The target is a DUF1844 domain-containing protein from Kryptobacter tengchongensis.

Target sequence: MKSMSLFEQLVFILYTQGWEQLGKIPNPITGKIEKKLEEAKFTIDLLDMLKEKTKGNLTEDEIRFLEYSISQLKINYFFEVENERKQKSETTPQNQS

Starting antibody Fv, numbered sequentially along each chain: VH: EVQLVQSGAEVKKPGESLKISCKGSGYFFLRYDMHWVRQAPGQRLEWMGSILANPGIPAYNQKFKDRFVFSLDTSVSTAYLQISSLKAEDTAVYYCARFDYSDMDYWGQGTTVTVSS VL: DIQMTQSPSSVSASVGDRVTITCSASQGSSNRLNWYQQKPGKAPKLLIYHASKLQSGVPSRFSGSGSGTDFTLTISSLQPEDFATYYCQYSYYNRSTFGGGTKLEIK

A model of the two together, with the target as the first chain:
Amino acid sequence: MKSMSLFEQLVFILYTQGWEQLGKIPNPITGKIEKKLEEAKFTIDLLDMLKEKTKGNLTEDEIRFLEYSISQLKINYFFEVENERKQKSETTPQNQS
Amino acid sequence: EVQLVQSGAEVKKPGESLKISCKGSGYFFLRYDMHWVRQAPGQRLEWMGSILANPGIPAYNQKFKDRFVFSLDTSVSTAYLQISSLKAEDTAVYYCARFDYSDMDYWGQGTTVTVSS
Amino acid sequence: DIQMTQSPSSVSASVGDRVTITCSASQGSSNRLNWYQQKPGKAPKLLIYHASKLQSGVPSRFSGSGSGTDFTLTISSLQPEDFATYYCQYSYYNRSTFGGGTKLEIK
């Protein structure tokens, strides 16, 4: 049975952390679901940094998983940021104007 | 060896429900997403949607956002497709396929569903 | 979402012929265009991924080309086992769209 390389395991850890920070899974210590969008952005930046620093040194499977992880977190980060912007716009009442 | 094994054929009446299983083996289940593809008799392949194995978030083709539910049991490396309120037009072969970012490299054998009165 | 136009819908050919099948995406700028072969009663089988990369175990008579919105599958010399239905599929993030299929029949 094939297992993940150590690099893939590192990516999986960061990928899972990113989903927790996007509020999609519980924090493994507290059990709470909480959005921490600035922390999610930092996790995505770490994955982007890994991509740059490892250019030319990854197997095809490692490249696929890294790029997949970045893509999934980035699009969902953008979605969550846009949702927060819309909710703030909708909950900032015009009754004060 | 990577394998996706689906549950057996189903014959159902309109209004009933069913749940198709797709068990993966020979790979790290949480590494890959699962996609569901439908093929009605004599028709083209039709993408139904996907579920991220980690963290279990589904995405549906707009056509299939009602009555169709994707889920997982990661403890047994199994993806599920549940169809409720079955209609005659749900008669099809349903495939699961492993997805890694770009392509569907391994497919289940297909589950034939027949809905007739 | 992205729509795929696959042509022709069917083609009749003889063993040894060269066959070309095309797919056009309504929009897109990635090479995540894939080709699958499906024989009756069987699940699809991946042939070509990322527009032009040959999947392991697929004969070299199969090739893919194209980029952006226009893609081609070529079979350089048809064999008897190549009579099947062929699908293109475009991937974007965790979503996919299949072409309408091309049925390749023996003349």

Every structure and binding outcome here is a computational prediction, not a measurement.

## Variant 1: Heavy Arg31Lys/Leu52Ile

In CDR-H1, Arg31 forms a salt bridge with target Glu8, hydrogen-bonds to the Asp61 backbone and rests on Phe65. In CDR-H2, Leu52 meets target Trp19 and Gln72.

Compared with the reference, for now the starting design, the pair is predicted to reduce affinity. The variant has no reliable docked structure, so contacts cannot explain the loss.

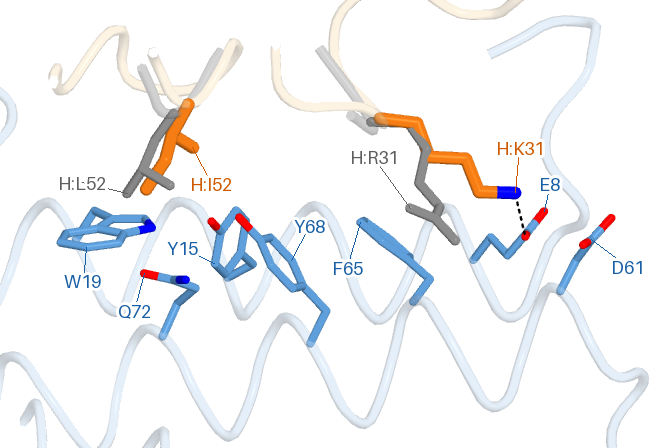
Heavy Arg31Lys/Leu52Ile near target Glu8, Trp19 and Phe65, with old side chains gray, new ones orange and target residues blue. Throughout, dashed lines are the polar contacts of just the one model drawn; the text goes by what most predictions agree on, which may be fewer bonds.

## Variant 2: Heavy Leu52Phe

Leu52, against target Trp19 and Gln72, becomes aromatic.

The model says this weakens the interface. Placement is uncertain, but a rigid ring may fit poorly where leucine sits.

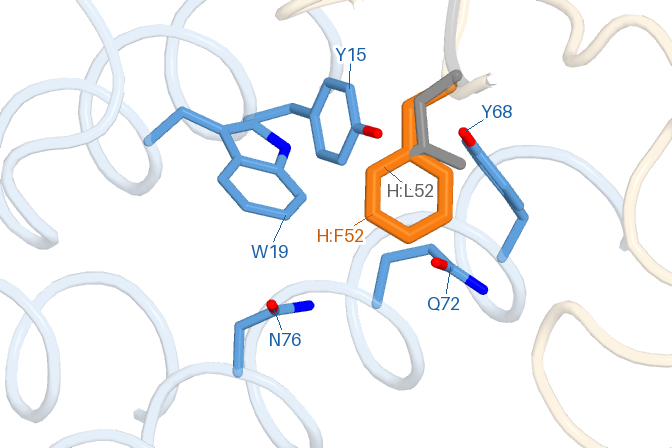
Heavy Leu52Phe beside target Tyr15, Trp19 and Gln72.

## Variant 3: Heavy Asn54Asp/Tyr101Gln, light Tyr93Phe

Heavy Asn54 lies against target Phe12 and Tyr15, hydrogen-bonding to Tyr15 and Thr16. Heavy Tyr101, in CDR-H3, contacts target Glu67 and Tyr68, while light Tyr93 grazes Ser71 and Gln72.

Of the two designs, the better predicted binder is the reference. The variant's position is unresolved, though putting a charge beside the target's aromatic rings could be costly.

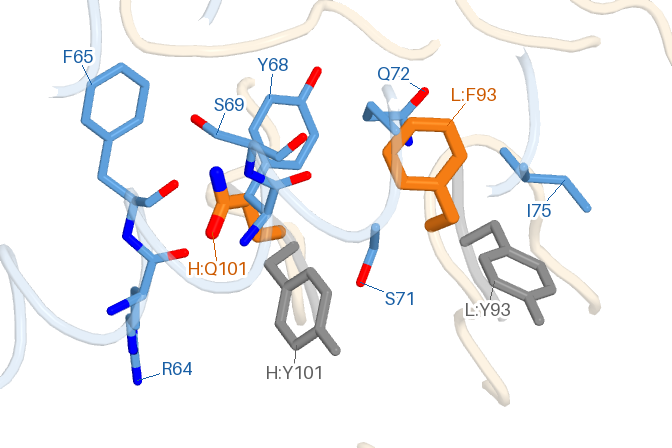
Heavy Tyr101Gln and light Tyr93Phe, overlaid on the reference pose near target Arg64, Tyr68 and Gln72.

## Variant 4: Heavy Phe28Trp/Asn54Asp/Tyr101Phe

Phe28 nestles against target Met4 and Phe12. Asn54 sits by target Phe12, Tyr15 and Thr16, and Tyr101 by Glu67 and Tyr68.

The thing to know about this trio is that it weakens the predicted interaction. No dependable structure emerges. Asp54 is a suspect, being shared with variant 3, but it is never tested alone.

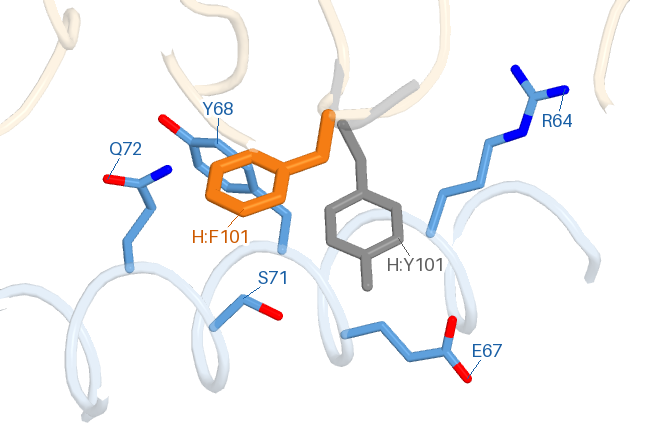
Heavy Tyr101Phe, overlaid on the reference pose near target Arg64, Glu67 and Tyr68.

## Variant 5: Heavy Leu30Trp/Leu52His/Asp103Gln

Leu30 touches target Phe12, Leu52 touches Trp19 and Gln72, and Asp103 forms a salt bridge with target Arg64.

These mutations yield a looser predicted binder, with no settled binding mode. Rings may be awkward replacements for the two leucines, though the effects cannot be separated.

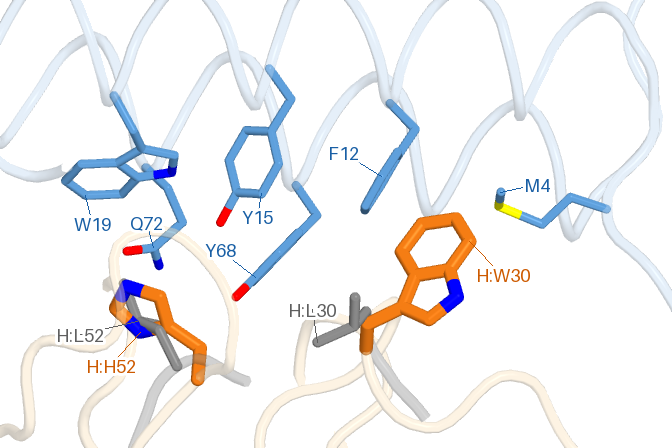
Heavy Leu30Trp/Leu52His, overlaid on the reference pose near target Phe12, Trp19 and Gln72.

## Variant 6: Heavy Arg31Lys

Arg31, the partner of target Glu8, Asp61 and Phe65, now changes alone.

The mutation is predicted to roughly preserve affinity, and the reference stays. Lysine keeps the Glu8 salt bridge and Phe65 contact, so the lost Asp61 hydrogen bond seems dispensable. This suggests variant 1 suffered from Ile52 or from the combination.

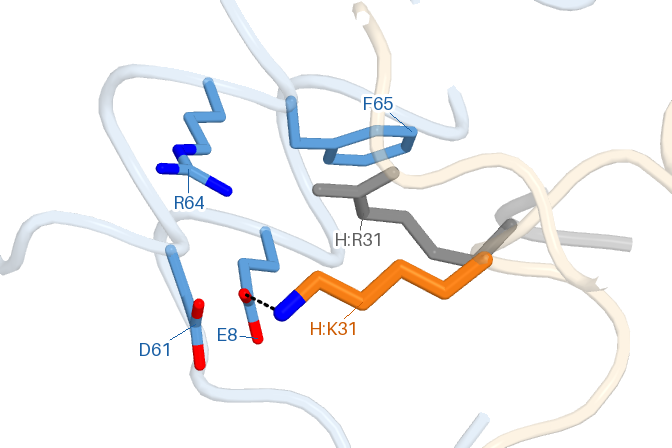
Heavy Arg31Lys among target Glu8, Asp61 and Phe65.

## Variant 7: Heavy Gly26Val/Phe28Val/Asp33Ile

Gly26 brushes target Met1 and Lys2, Phe28 covers Met4 and Phe12, and Asp33 hydrogen-bonds to target Tyr68.

The model says the trio weakens the interface, and cannot place it with confidence. Valine has less reach than phenylalanine, and isoleucine's side chain cannot hydrogen-bond; either might matter.

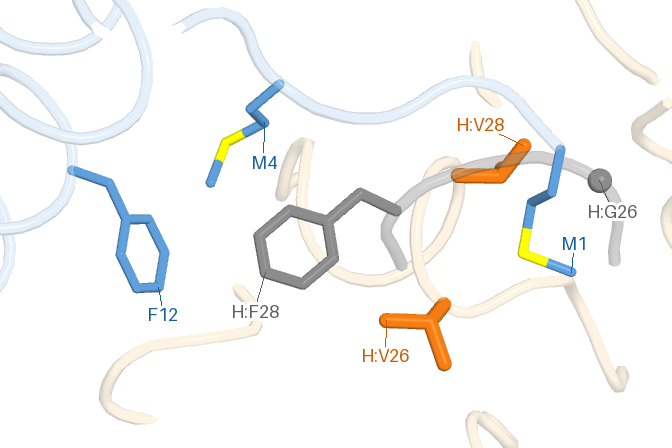
Heavy Gly26Val/Phe28Val, overlaid on the reference pose near target Met1, Met4 and Phe12.

## Variant 8: Heavy Asn54Val/Pro55Thr/Phe99Asn

Asn54 hydrogen-bonds to target Tyr15 and Thr16, and Pro55 leans on Trp19 and Ile25. Phe99 has no consistent target contact.

Here the better predicted binder is the variant, which becomes the reference. Val54 trades the hydrogen bonds for packing against target Tyr15 and Trp19, while Thr55 keeps proline's partners. Asn99 just reaches target Tyr68, and heavy Ile57 loses Trp19. A nonpolar residue at 54 plausibly suits this aromatic patch, although no single mutation can claim the gain.

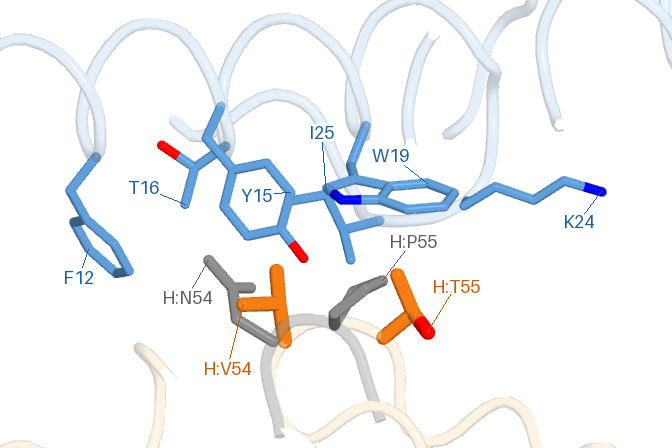
Heavy Asn54Val/Pro55Thr against target Tyr15, Trp19 and Ile25.

## Variant 9: Heavy Arg31Lys/Asp103Phe

Arg31 now contacts target Met4 as well as Glu8, Asp61 and Phe65. Asp103 pairs with target Arg64.

This pair greatly strengthens the predicted interaction, and both mutations carry forward. Lys31 gives up only the Asp61 bond. Phe103 lies against target Arg64, perhaps benefiting from the attraction between aromatic rings and cations. Since Lys31 was neutral earlier, Phe103 is the likelier cause, though that test used a different reference.

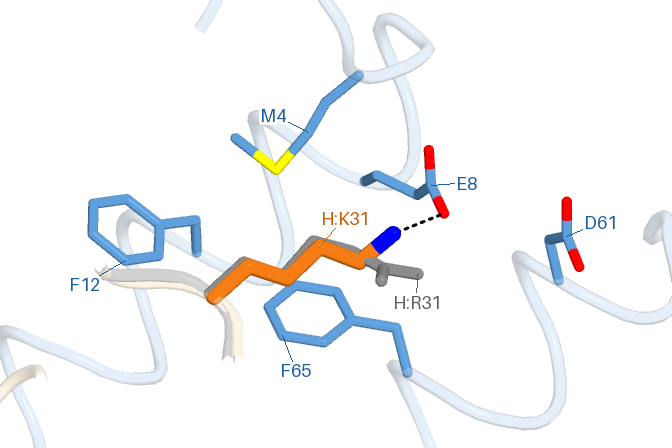
Heavy Arg31Lys among target Met4, Glu8 and Phe65.

## Variant 10: Heavy Ser102Asn, light Tyr93Leu

Heavy Ser102 makes no lasting contact, while light Tyr93, in CDR-L3, now rests on target Ile75.

The pair yields a tighter predicted binder and is kept. Light Leu93 meets target Ser71, Gln72 and Ile75, suggesting a snugger fit along that helix. Heavy Asn102 still lacks a steady partner, but an indirect role is possible: heavy Tyr101 gains packing with target Arg64 as heavy Asp100 loses it.

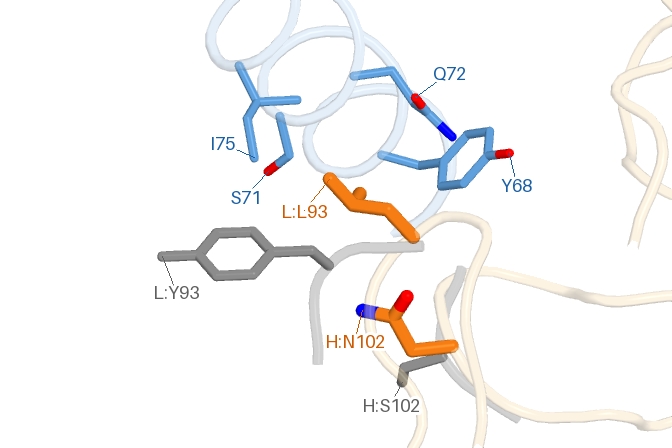
Light Tyr93Leu and heavy Ser102Asn near target Tyr68, Ser71, Gln72 and Ile75.

## Variant 11: Heavy Asp33Asn/Leu52Trp

Asp33 hydrogen-bonds to target Tyr68, and Leu52 sits against Trp19.

Compared with the reference, the pair is predicted to reduce affinity sharply. Yet Asn33 keeps the bond, and Trp52 contacts both target Trp19 and Gln72, so the contacts don't explain the drop. Another ring at 52 is suspicious, but losing the charge at 33 could also matter.

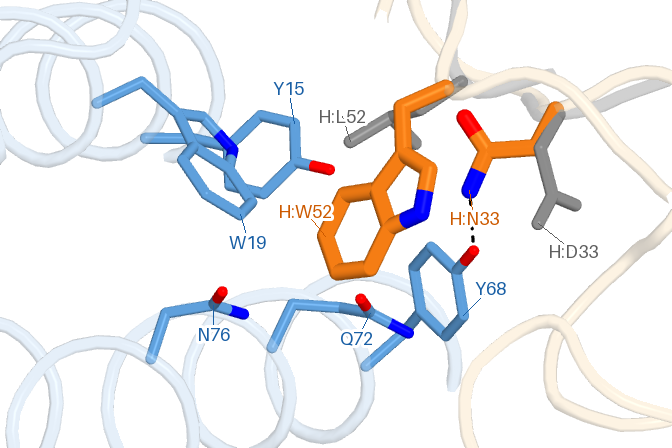
Heavy Asp33Asn/Leu52Trp near target Trp19, Tyr68 and Gln72.

## Variant 12: Heavy Leu52Ile/Tyr101Phe, light Asn94Thr

Heavy Leu52 contacts target Trp19, and heavy Tyr101 spans Arg64, Glu67 and Tyr68. Light Asn94 skims target Gln72.

The model says these mutations strengthen the interface, and all three join the reference. Heavy Ile52 and light Thr94 keep their predecessors' partners, heavy Phe101 lets go of target Glu67, and heavy Val54 picks up Phe12. Subtle repacking may be responsible. Ile52 and Phe101 each appeared in weaker variants earlier, so their value may depend on the surrounding mutations.

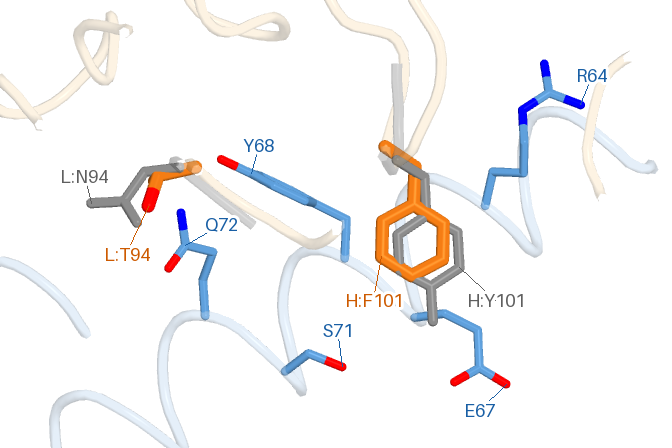
Heavy Tyr101Phe and light Asn94Thr near target Arg64, Tyr68 and Gln72.

## Variant 13: Heavy Phe28Leu/Thr55Arg

Phe28 touches target Met1, Met4 and Phe12, with a backbone hydrogen bond to Ser3. Thr55 meets target Trp19 and Ile25.

The better predicted binder, by a wide margin, is the reference. The variant's docking is unreliable. Leucine may cover the hydrophobic patch less well, or arginine may be too long and too positive near target Lys24.

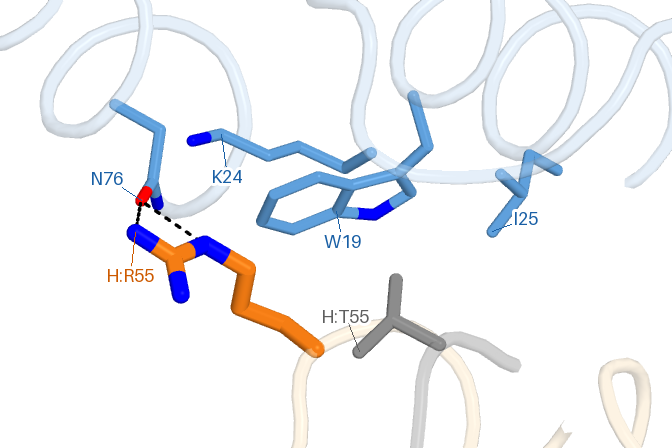
Heavy Thr55Arg near target Trp19, Lys24 and Ile25.

## Variant 14: Heavy Asp100Asn

Asp100 forms a salt bridge with target Arg64 but also lies close to the negatively charged target Asp61.

This mutation strengthens the predicted interaction and is carried forward. Asn100 holds target Arg64 through a hydrogen bond. Removing the repulsion from Asp61 probably outweighs losing the salt bridge.

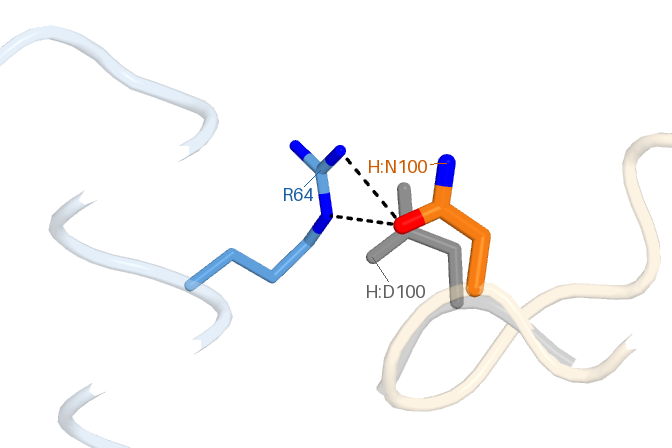
Heavy Asp100Asn beside target Arg64.

## Variant 15: Heavy Ile52Thr

Ile52, which presses against target Trp19, becomes smaller and more polar.

The mutation yields a looser predicted binder, so the reference stays. Thr52 loses Trp19 and only grazes target Tyr15 and Gln72, while heavy Asn99 and Asn102 lose contacts with target Tyr68. Threonine likely offers too little nonpolar surface.

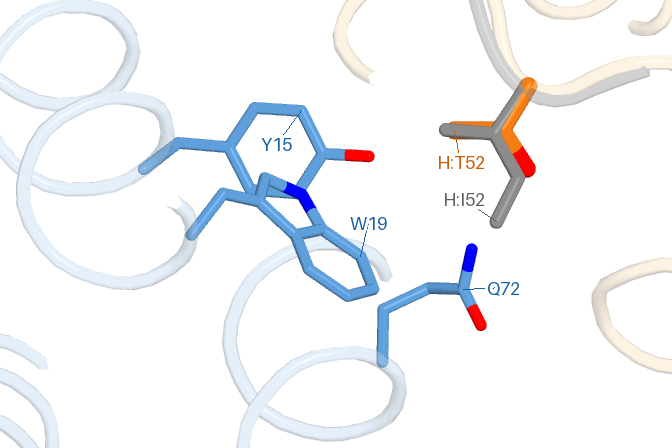
Heavy Ile52Thr near target Tyr15, Trp19 and Gln72.

## What the target wants

The best design is variant 14, predicted to bind far better than the start, with a confidently modelled interface.

Final sequence: VH: EVQLVQSGAEVKKPGESLKISCKGSGYFFLKYDMHWVRQAPGQRLEWMGSIIAVTGIPAYNQKFKDRFVFSLDTSVSTAYLQISSLKAEDTAVYYCARNNFNFMDYWGQGTTVTVSS VL: DIQMTQSPSSVSASVGDRVTITCSASQGSSNRLNWYQQKPGKAPKLLIYHASKLQSGVPSRFSGSGSGTDFTLTISSLQPEDFATYYCQYSYLTRSTFGGGTKLEIK

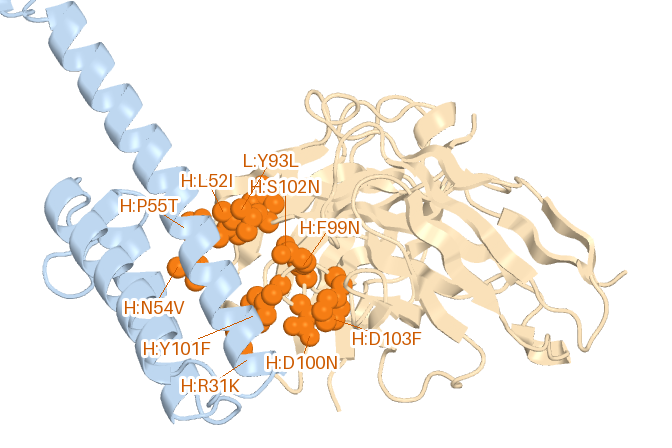
The final complex, with the target pale blue, the binder pale orange and side chains that differ from the start as orange spheres.

The predictions favor nonpolar cover for target Met4, Phe12, Tyr15 and Trp19, supplied by heavy Phe28, Leu30, Ile52 and Val54, with compact Thr55 alongside. Heavy 52 does best with a medium aliphatic side chain. Heavy 31 pairs a positive charge, lysine or arginine, with target Glu8.

Around target Arg64, the predictions favor neutral partners: heavy Asn100 for a hydrogen bond, and Phe101 and Phe103 for packing. Target Tyr68 takes hydrogen bonds from heavy Asp33 and Asn99. Light Leu93 fits along target Tyr68, Ser71, Gln72 and Ile75, while light Tyr49 and Lys53 engage Glu60.

The clearest things to avoid are a ring or threonine at heavy 52 and a negative charge at heavy 100. Replacing heavy Phe28 or Asp33, or adding a charge at heavy 54 or 55, also looks unfavorable, though those mutations are tested only in combinations.